Engineer: The target comes from a bacterial heavy metal sensor histidine kinase: MKTLLIEWQRLLDENKKTCPRCSSTEQEVEKAAASLARELKPFEIHVKLVKRAIKSETFRKDALQSNKIVIAGKTLEEWLGAETGQSACCEVCGDVECRTVEYAYQSHETIPSDLIVKAGLFAAAQVFSMKLPQVQRESPIKILTKKC

The starting binder is an antibody Fv: VH: EVQLQQSGPELVQPGASVKISCKTSGYDFIYYTIHWVKQSHGKSLEWIGGILMLQNITSYKQSFKDKATLTVDKSSSTAYMELNSLTSEDSAVYYCATLASSYWGQGTLVTVSA VL: DILLTQSPAILSVSPGERVSFSCRASQSVSTRLHWFQQRINGSPRLLIEYASSLASGIPSRFSGSGSGTDFTLTINSVESEDIADYYCQQSEGQPVTFGSGTKLEIK

In silico complex, binder last:
């Protein structure tokens, strides 16, 4: 059975609560997993979503571990040719900056389901290919900053 | 965003073939799957098959495996479905679509005249 | 293949009435049942996915319920723009299949 594994992790406080961007992203990742499951069913690919909590110590060492999506072993950003950025977080996270996804000259605090679906479909194609070269995925992101 | 524009109506003779195009617009075309759906007599919808565009991977409903062929031209951002050995039972409207994102082409009427 | 049976074939109602569409599956499809609207000469339009989740841009007067084999689409207060054919579609089994449709008419 072919399985596309989607892992999403975020900081949870002692009350099992997370910041607004992560709460909104939870809805988006659930929607994306459902959409991918429906798109990929005719290709006999099962989609599995795993949600993980990270602890405060992990977050303090690297705030960018929160709101991180990994698909088939690679980050969302790697699949899309996007960048990982950061922006001011909520009170739950303290004074640190939290993860954003920088894609197509837009900054996303809440990771939209459309981006997750795009990355998932690309990852699913690689699962079938077994030979998909990473360098063959030319994206606009290689045209850094004001070059476009 | 993805927009799906299909080729125009076809009037063909039995035994002929037809190739329907589905031009997508949007810079992310290669990340989408395209599915094809038949609608006979304006009532029934039937899934024909789908293509995972990036790797040219196809899946077909068993009854259409010898009837339909799905291809992609990545340079023109266009998916194609070819229907062969047409009979009157193939007269229908054919749609291309993204199932989960719910983008549908406008449909292509194929009429197989006796 | 999983057969989806829609009933009735035709619903005829007055504006403002509540209507319900039935879809029954020949075997369990869990919650993997979706609803589409198709206006005359139009393409199908997704209304409800996964039995009860309203699709983006769809008015709140549409709702869905059910699981397993019995599913219902409801329009709380029918408007004239709702004149269309309505189809259910399942994605639990391969191949995906559609119901035969229910036509909504406004009196």

Where do they meet?

Analyst: On a largely helical surface that includes charged Arg38, Glu39 and Lys118 and nonpolar Pro42, Phe43, Leu121, Phe122 and Ala125. Target residues have no prefix, while H: and L: mark the binder's heavy and light chains, each numbered sequentially. All structures and binding changes here are computed, not measured in a lab.

Engineer: Trial 1 pairs L:Tyr50Phe with L:Ser91Arg. The tyrosine rests on Ala34 and hydrogen-bonds to its backbone, while the serine grazes Arg38 and Lys41. Is predicted binding a gain, a loss or neutral?

Analyst: A large loss, with no reliable pose, so the start remains the incumbent. Removing the hydroxyl or placing arginine beside two positive residues could be responsible.

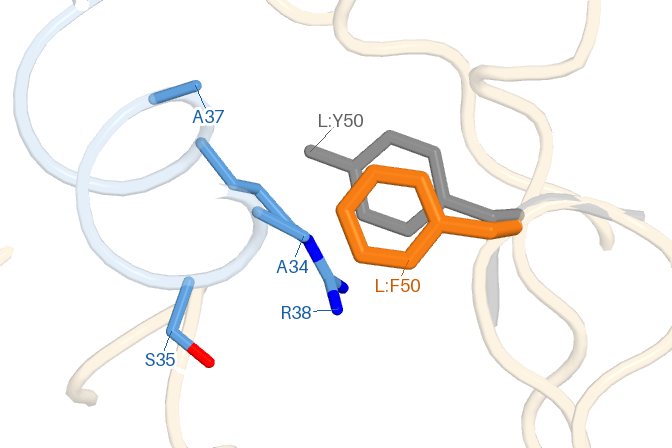
L:Tyr50Phe is overlaid on the earlier pose near Ala34 and Arg38, with the old side chain gray, the new one orange and target residues blue. Dashes in these pictures mark polar contacts in a single prediction; the description keeps to bonds found in a majority of the models.

Engineer: Trial 2 makes H:Leu99Ile and L:Glu92Gln, where the backbones hydrogen-bond to Glu39 and Lys41, respectively. Is it worth pursuing?

Analyst: Not for predicted binding, which is about unchanged, so the incumbent stays. The Lys41 bond survives, plausibly because it needs no particular side chain. H:Ile99 only brushes Glu39, and H:His35 loses its bond to that residue.

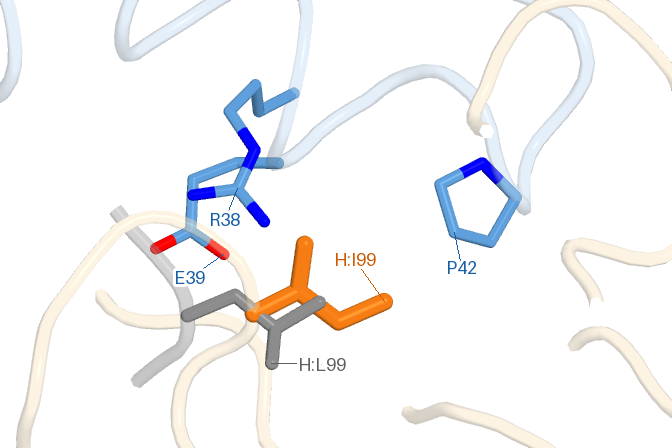
H:Leu99Ile is shown with Arg38, Glu39 and Pro42.

Engineer: Trial 3 combines H:Ser59Tyr and L:Glu92Asp. The serine hydrogen-bonds to Pro42's backbone and lies against Phe43, and the glutamate has that backbone bond to Lys41. Does this raise predicted binding?

Analyst: It doesn't; it lowers it. No dependable pose emerges, though tyrosine may be too bulky for the serine's place.

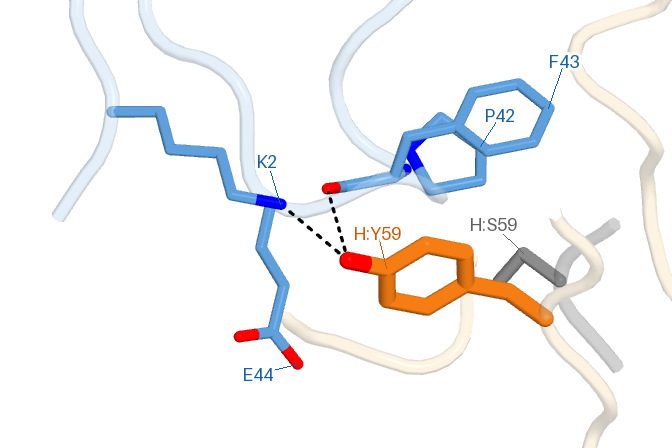
H:Ser59Tyr is shown with Pro42, Phe43 and Glu44.

Engineer: Trial 4 makes H:Thr33Tyr and L:Gly93Trp. The threonine hydrogen-bonds to Glu39 and touches Phe43, while the glycine skims Lys41. Does the pair raise, lower or preserve modelled binding?

Analyst: It lowers it sharply. Either large ring might crowd the interface, but the pose is too uncertain to tell.

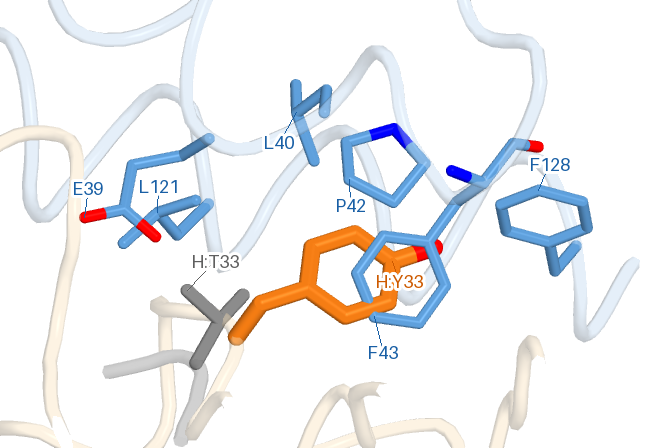
H:Thr33Tyr is overlaid on the earlier pose near Glu39, Phe43 and Leu121.

Engineer: Trial 5 is H:Gln55Asn alone, in CDR-H2, where glutamine sits against Ala125 and Ser129. Does it disrupt association?

Analyst: No, predicted association improves, making this the incumbent. Asparagine keeps both contacts and adds a hydrogen bond to Ala125's backbone, although H:Tyr32 slips off Lys118. The shorter side chain probably positions its amide better.

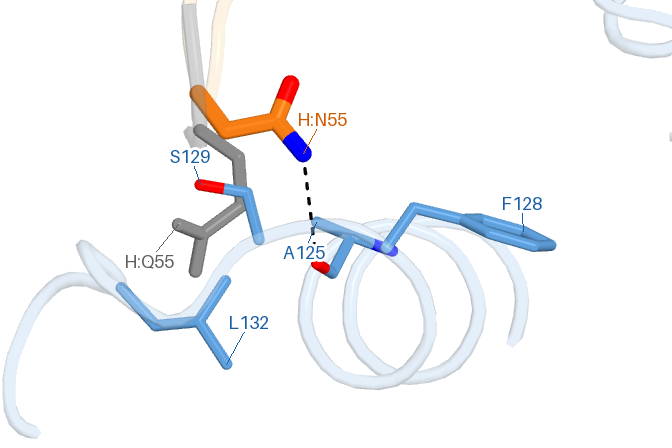
H:Gln55Asn is shown with Ala125, Phe128 and Ser129.

Engineer: Trial 6 pairs H:Thr33Val with L:Pro95Thr. The threonine bonds to Glu39 and touches Phe43, whereas the proline has no stable contact. Does the variant retain, exceed or fall short of the incumbent's predicted binding?

Analyst: It exceeds it, and both substitutions carry forward. Valine lies against Glu39 and Phe43 without the hydrogen bond, and L:Thr95 stays off the target. H:Ile57 gains packing with Phe43, H:Ser59 with Pro42 and L:Ser91 with Arg38, while H:His35 and H:Leu52 lose some. This resettling may help, but neither substitution can be credited alone.

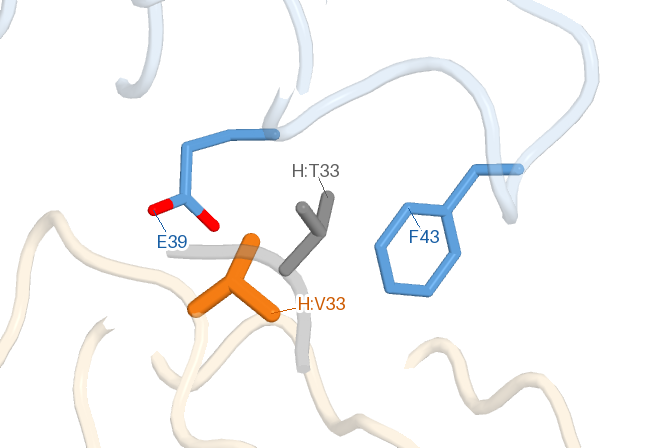
H:Thr33Val is shown with Glu39 and Phe43.

Engineer: Trial 7 makes H:Tyr31Asp and L:Ser91Met. The tyrosine leans on Lys118 and Phe122, and the serine on Arg38. Gain, loss or neutral?

Analyst: A large predicted loss, without a trustworthy pose. Aspartate could pair with lysine in principle, but it sacrifices the ring's surface, and methionine may crowd Arg38.

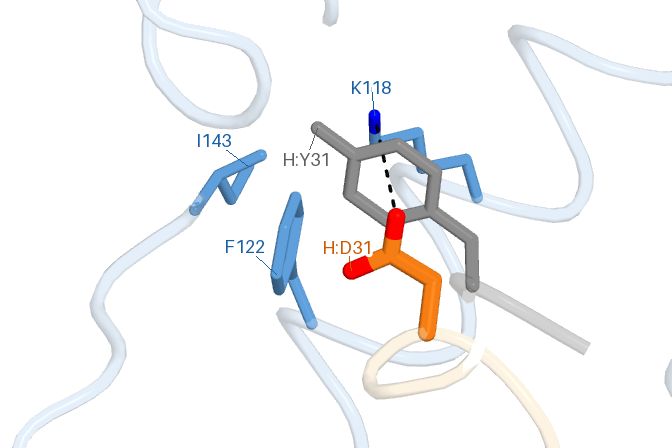
H:Tyr31Asp is shown with Lys118 and Phe122.

Engineer: Trial 8 is H:Ser59Leu alone. The serine bonds to Pro42's backbone and nestles against Pro42 and Phe43. Is it worth pursuing?

Analyst: No, it is predicted to bind far worse, and its placement is uncertain. Leucine is larger and has no hydroxyl. Together with the earlier tyrosine, that suggests this spot needs a small polar residue.

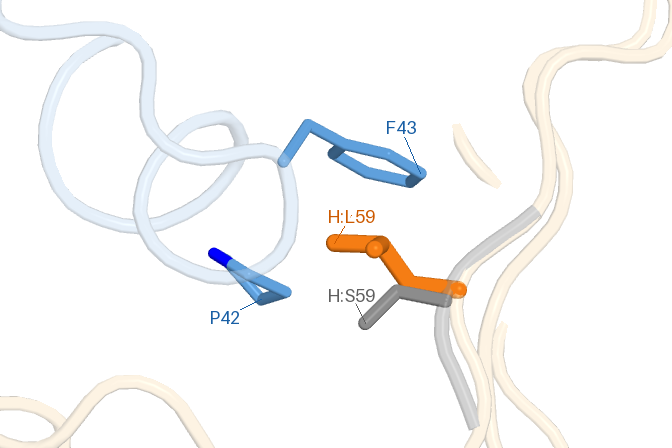
H:Ser59Leu is overlaid on the earlier pose beside Pro42 and Phe43.

Engineer: Trial 9 tries H:Tyr31Phe, against Lys118 and Phe122, with L:Ser91Asn, against Arg38. Say whether that raises binding.

Analyst: It doesn't; predicted binding drops. Both residues keep their packing, and asparagine adds a hydrogen bond to Arg38's backbone, but H:Tyr32 leaves Leu121. An extra bond may not repay a poorer fit elsewhere.

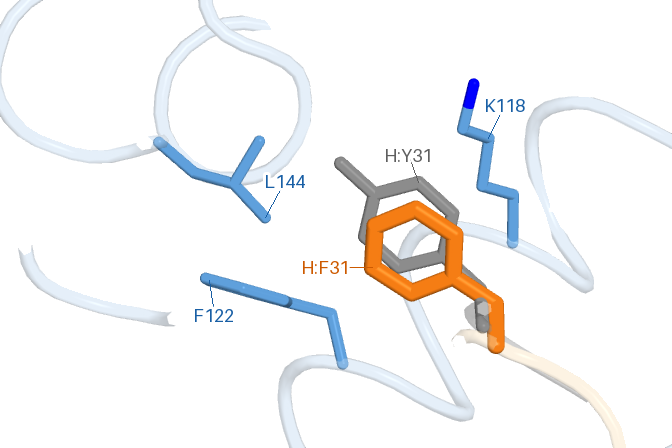
H:Tyr31Phe is shown with Lys118, Phe122 and Leu144.

Engineer: Trial 10 combines H:Ser101Met and L:Gln94Pro. The serine grazes Glu39, and the glutamine now rests on Glu44. Is binding raised, lowered or preserved?

Analyst: Raised greatly in the prediction, so this becomes the incumbent. Methionine has no lasting contact, and proline only brushes Lys41 and Pro42. Elsewhere, H:Leu52 reaches Leu121 and the H:Ala100 backbone bonds to Arg38. Proline might stiffen CDR-L3, but the two residues' own contacts don't explain the gain.

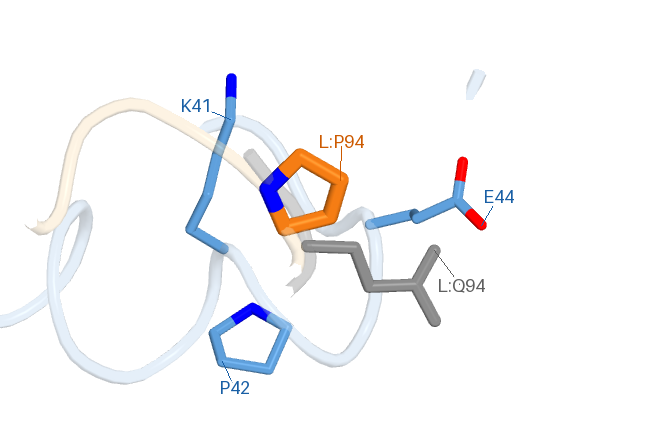
L:Gln94Pro is shown with Lys41, Pro42 and Glu44.

Engineer: Trial 11 makes L:Gly93Ser and L:Val96Ile. The glycine skims Lys41, and the valine has no consistent contact. Is association disrupted?

Analyst: No, predicted association is essentially unaffected, and the incumbent stays. Serine just reaches Lys41 and isoleucine Pro42, while L:Pro94 settles against Lys41 and Glu44. These contacts seem to add little.

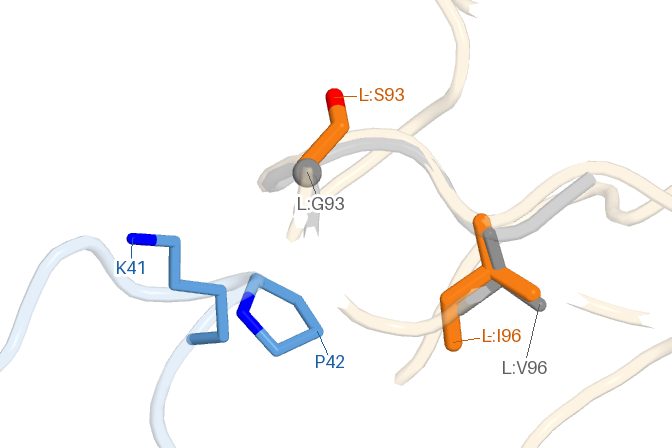
L:Gly93Ser and L:Val96Ile are shown with Lys41 and Pro42.

Engineer: Trial 12 pairs H:Ile30Asn with H:Tyr31Phe. The isoleucine has no stable contact, and the tyrosine meets Lys118 and Phe122. Does predicted binding match, exceed or fall short of the incumbent's?

Analyst: It falls far short. Asparagine stays off the target and phenylalanine keeps the ring contacts, while H:Leu52 trades Leu121 for Phe43. Either substitution might alter how the heavy-chain loops sit.

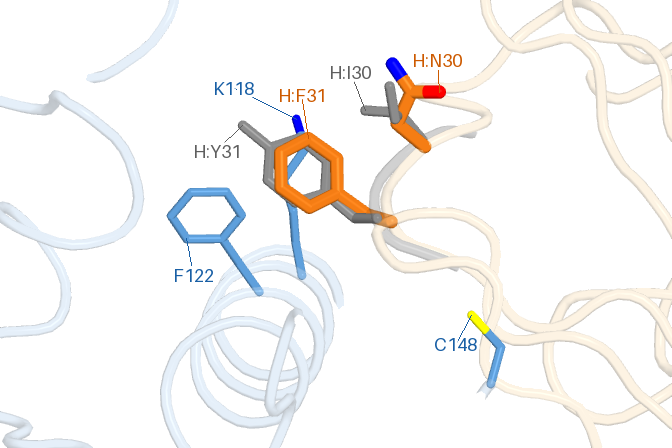
H:Tyr31Phe and H:Ile30Asn are shown with Lys118 and Phe122.

Engineer: Trial 13 makes H:Ile30Asn and L:Arg32Lys. Neither original residue steadily touches the target. Gain, loss or neutral?

Analyst: A predicted loss. The replacements don't engage the target either, so contacts offer no explanation. Both variants carrying H:Asn30 fare worse, hinting that isoleucine supports its loop.

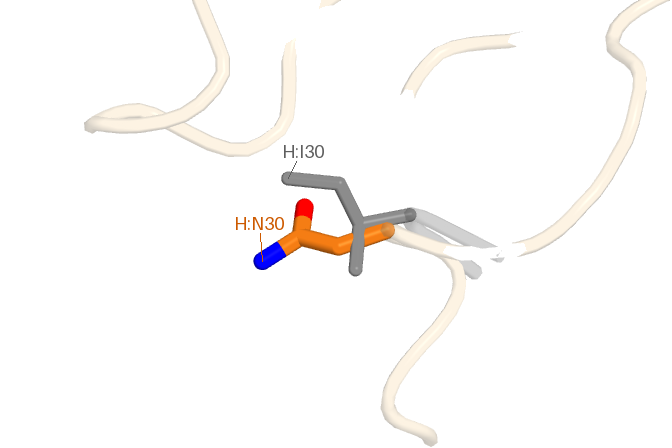
H:Ile30Asn is shown with no target residue close enough to draw.

Engineer: Trial 14 combines H:Tyr32Arg and L:Glu49Asp. The tyrosine lies against Lys118 and Leu121, and the framework glutamate forms a salt bridge with Arg38. Is it worth pursuing?

Analyst: No, expected binding is far worse. Aspartate keeps the bridge, and arginine forms another with Asp114 and touches Val117. However, the tyrosine's contacts vanish, H:Leu52 leaves Leu121, and H:Ala100 loses packing with Glu39. That probably outweighs the new charge pair.

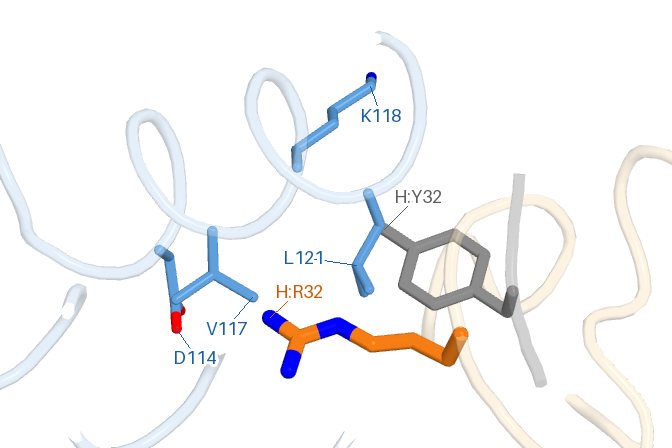
H:Tyr32Arg is shown with Asp114, Val117, Lys118 and Leu121.

Engineer: Trial 15 makes H:Leu52Gly and H:Leu99Ile. The first leucine covers Leu121 and Ala125, and the second now only grazes Glu39. Does this raise binding?

Analyst: It doesn't; predicted binding falls steeply, leaving no credible pose. H:Leu99Ile appears in an earlier neutral pair, so suspicion falls on glycine, which removes nonpolar surface and may loosen CDR-H2.

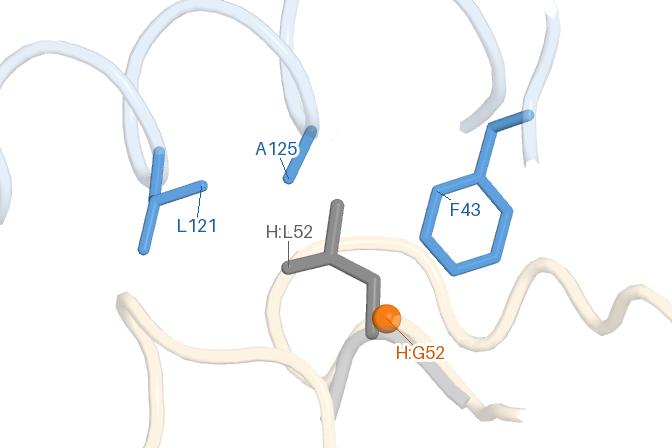
H:Leu52Gly is overlaid on the earlier pose near Phe43, Leu121 and Ala125.

Engineer: Trial 16 pairs H:Ile51Leu with L:Ser91Asn. The isoleucine brushes Phe43, and the serine rests on Arg38. Does it raise, lower or preserve predicted binding?

Analyst: It lowers it. Leucine still only brushes Phe43, asparagine again adds a bond to Arg38's backbone, and L:Tyr50 gains contact with Arg38. Meanwhile H:Leu52 shifts from Leu121 to Phe43, which may be the cost, since several weaker variants lose packing on Leu121.

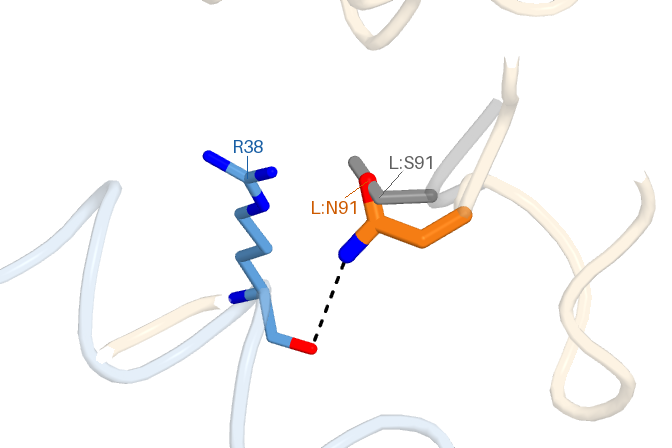
L:Ser91Asn is shown with Arg38.

Engineer: Which design is best overall?

Analyst: The trial 10 design, carrying H:Thr33Val, H:Gln55Asn, H:Ser101Met, L:Gln94Pro and L:Pro95Thr. It is predicted to bind far better than the start, with a confidently modelled interface. Its sequence is: VH: EVQLQQSGPELVQPGASVKISCKTSGYDFIYYVIHWVKQSHGKSLEWIGGILMLNNITSYKQSFKDKATLTVDKSSSTAYMELNSLTSEDSAVYYCATLAMSYWGQGTLVTVSA VL: DILLTQSPAILSVSPGERVSFSCRASQSVSTRLHWFQQRINGSPRLLIEYASSLASGIPSRFSGSGSGTDFTLTINSVESEDIADYYCQQSEGPTVTFGSGTKLEIK

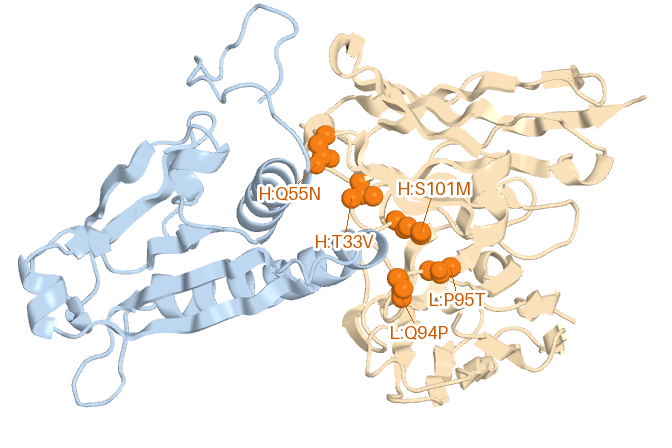
The final complex shows the target in pale blue and the binder in pale orange, with side chains that differ from the start as orange spheres.

Engineer: What does this target want from a binder?

Analyst: The predictions favor surrounding Arg38 with acidic L:Glu49, polar L:Gln89, L:His34 and a small L:Ser91. Nearby, hydrogen bonds link H:His35 to Glu39, L:Tyr50 to Ala34, the H:Ala100 backbone to Arg38 and Glu39, and the L:Glu92 backbone to Lys41. Pro42 and Phe43 suit nonpolar H:Val33, H:Trp47 and H:Ile57, alongside a small hydrogen-bonding H:Ser59.

From Lys118 to Ala125, they favor acidic H:Asp28, aromatic H:Tyr31 and H:Tyr32, nonpolar H:Leu52 and H:Leu54, and the short amide of H:Asn55. H:Met101 and L:Pro94 are favored together despite little direct contact.

They argue against bulk at H:Ser59 and, less certainly because the substitutions come in pairs, against enlarging L:Ser91, putting a ring at H:Val33, replacing H:Ile30 or H:Tyr31, or giving up packing on Leu121 for an extra polar contact.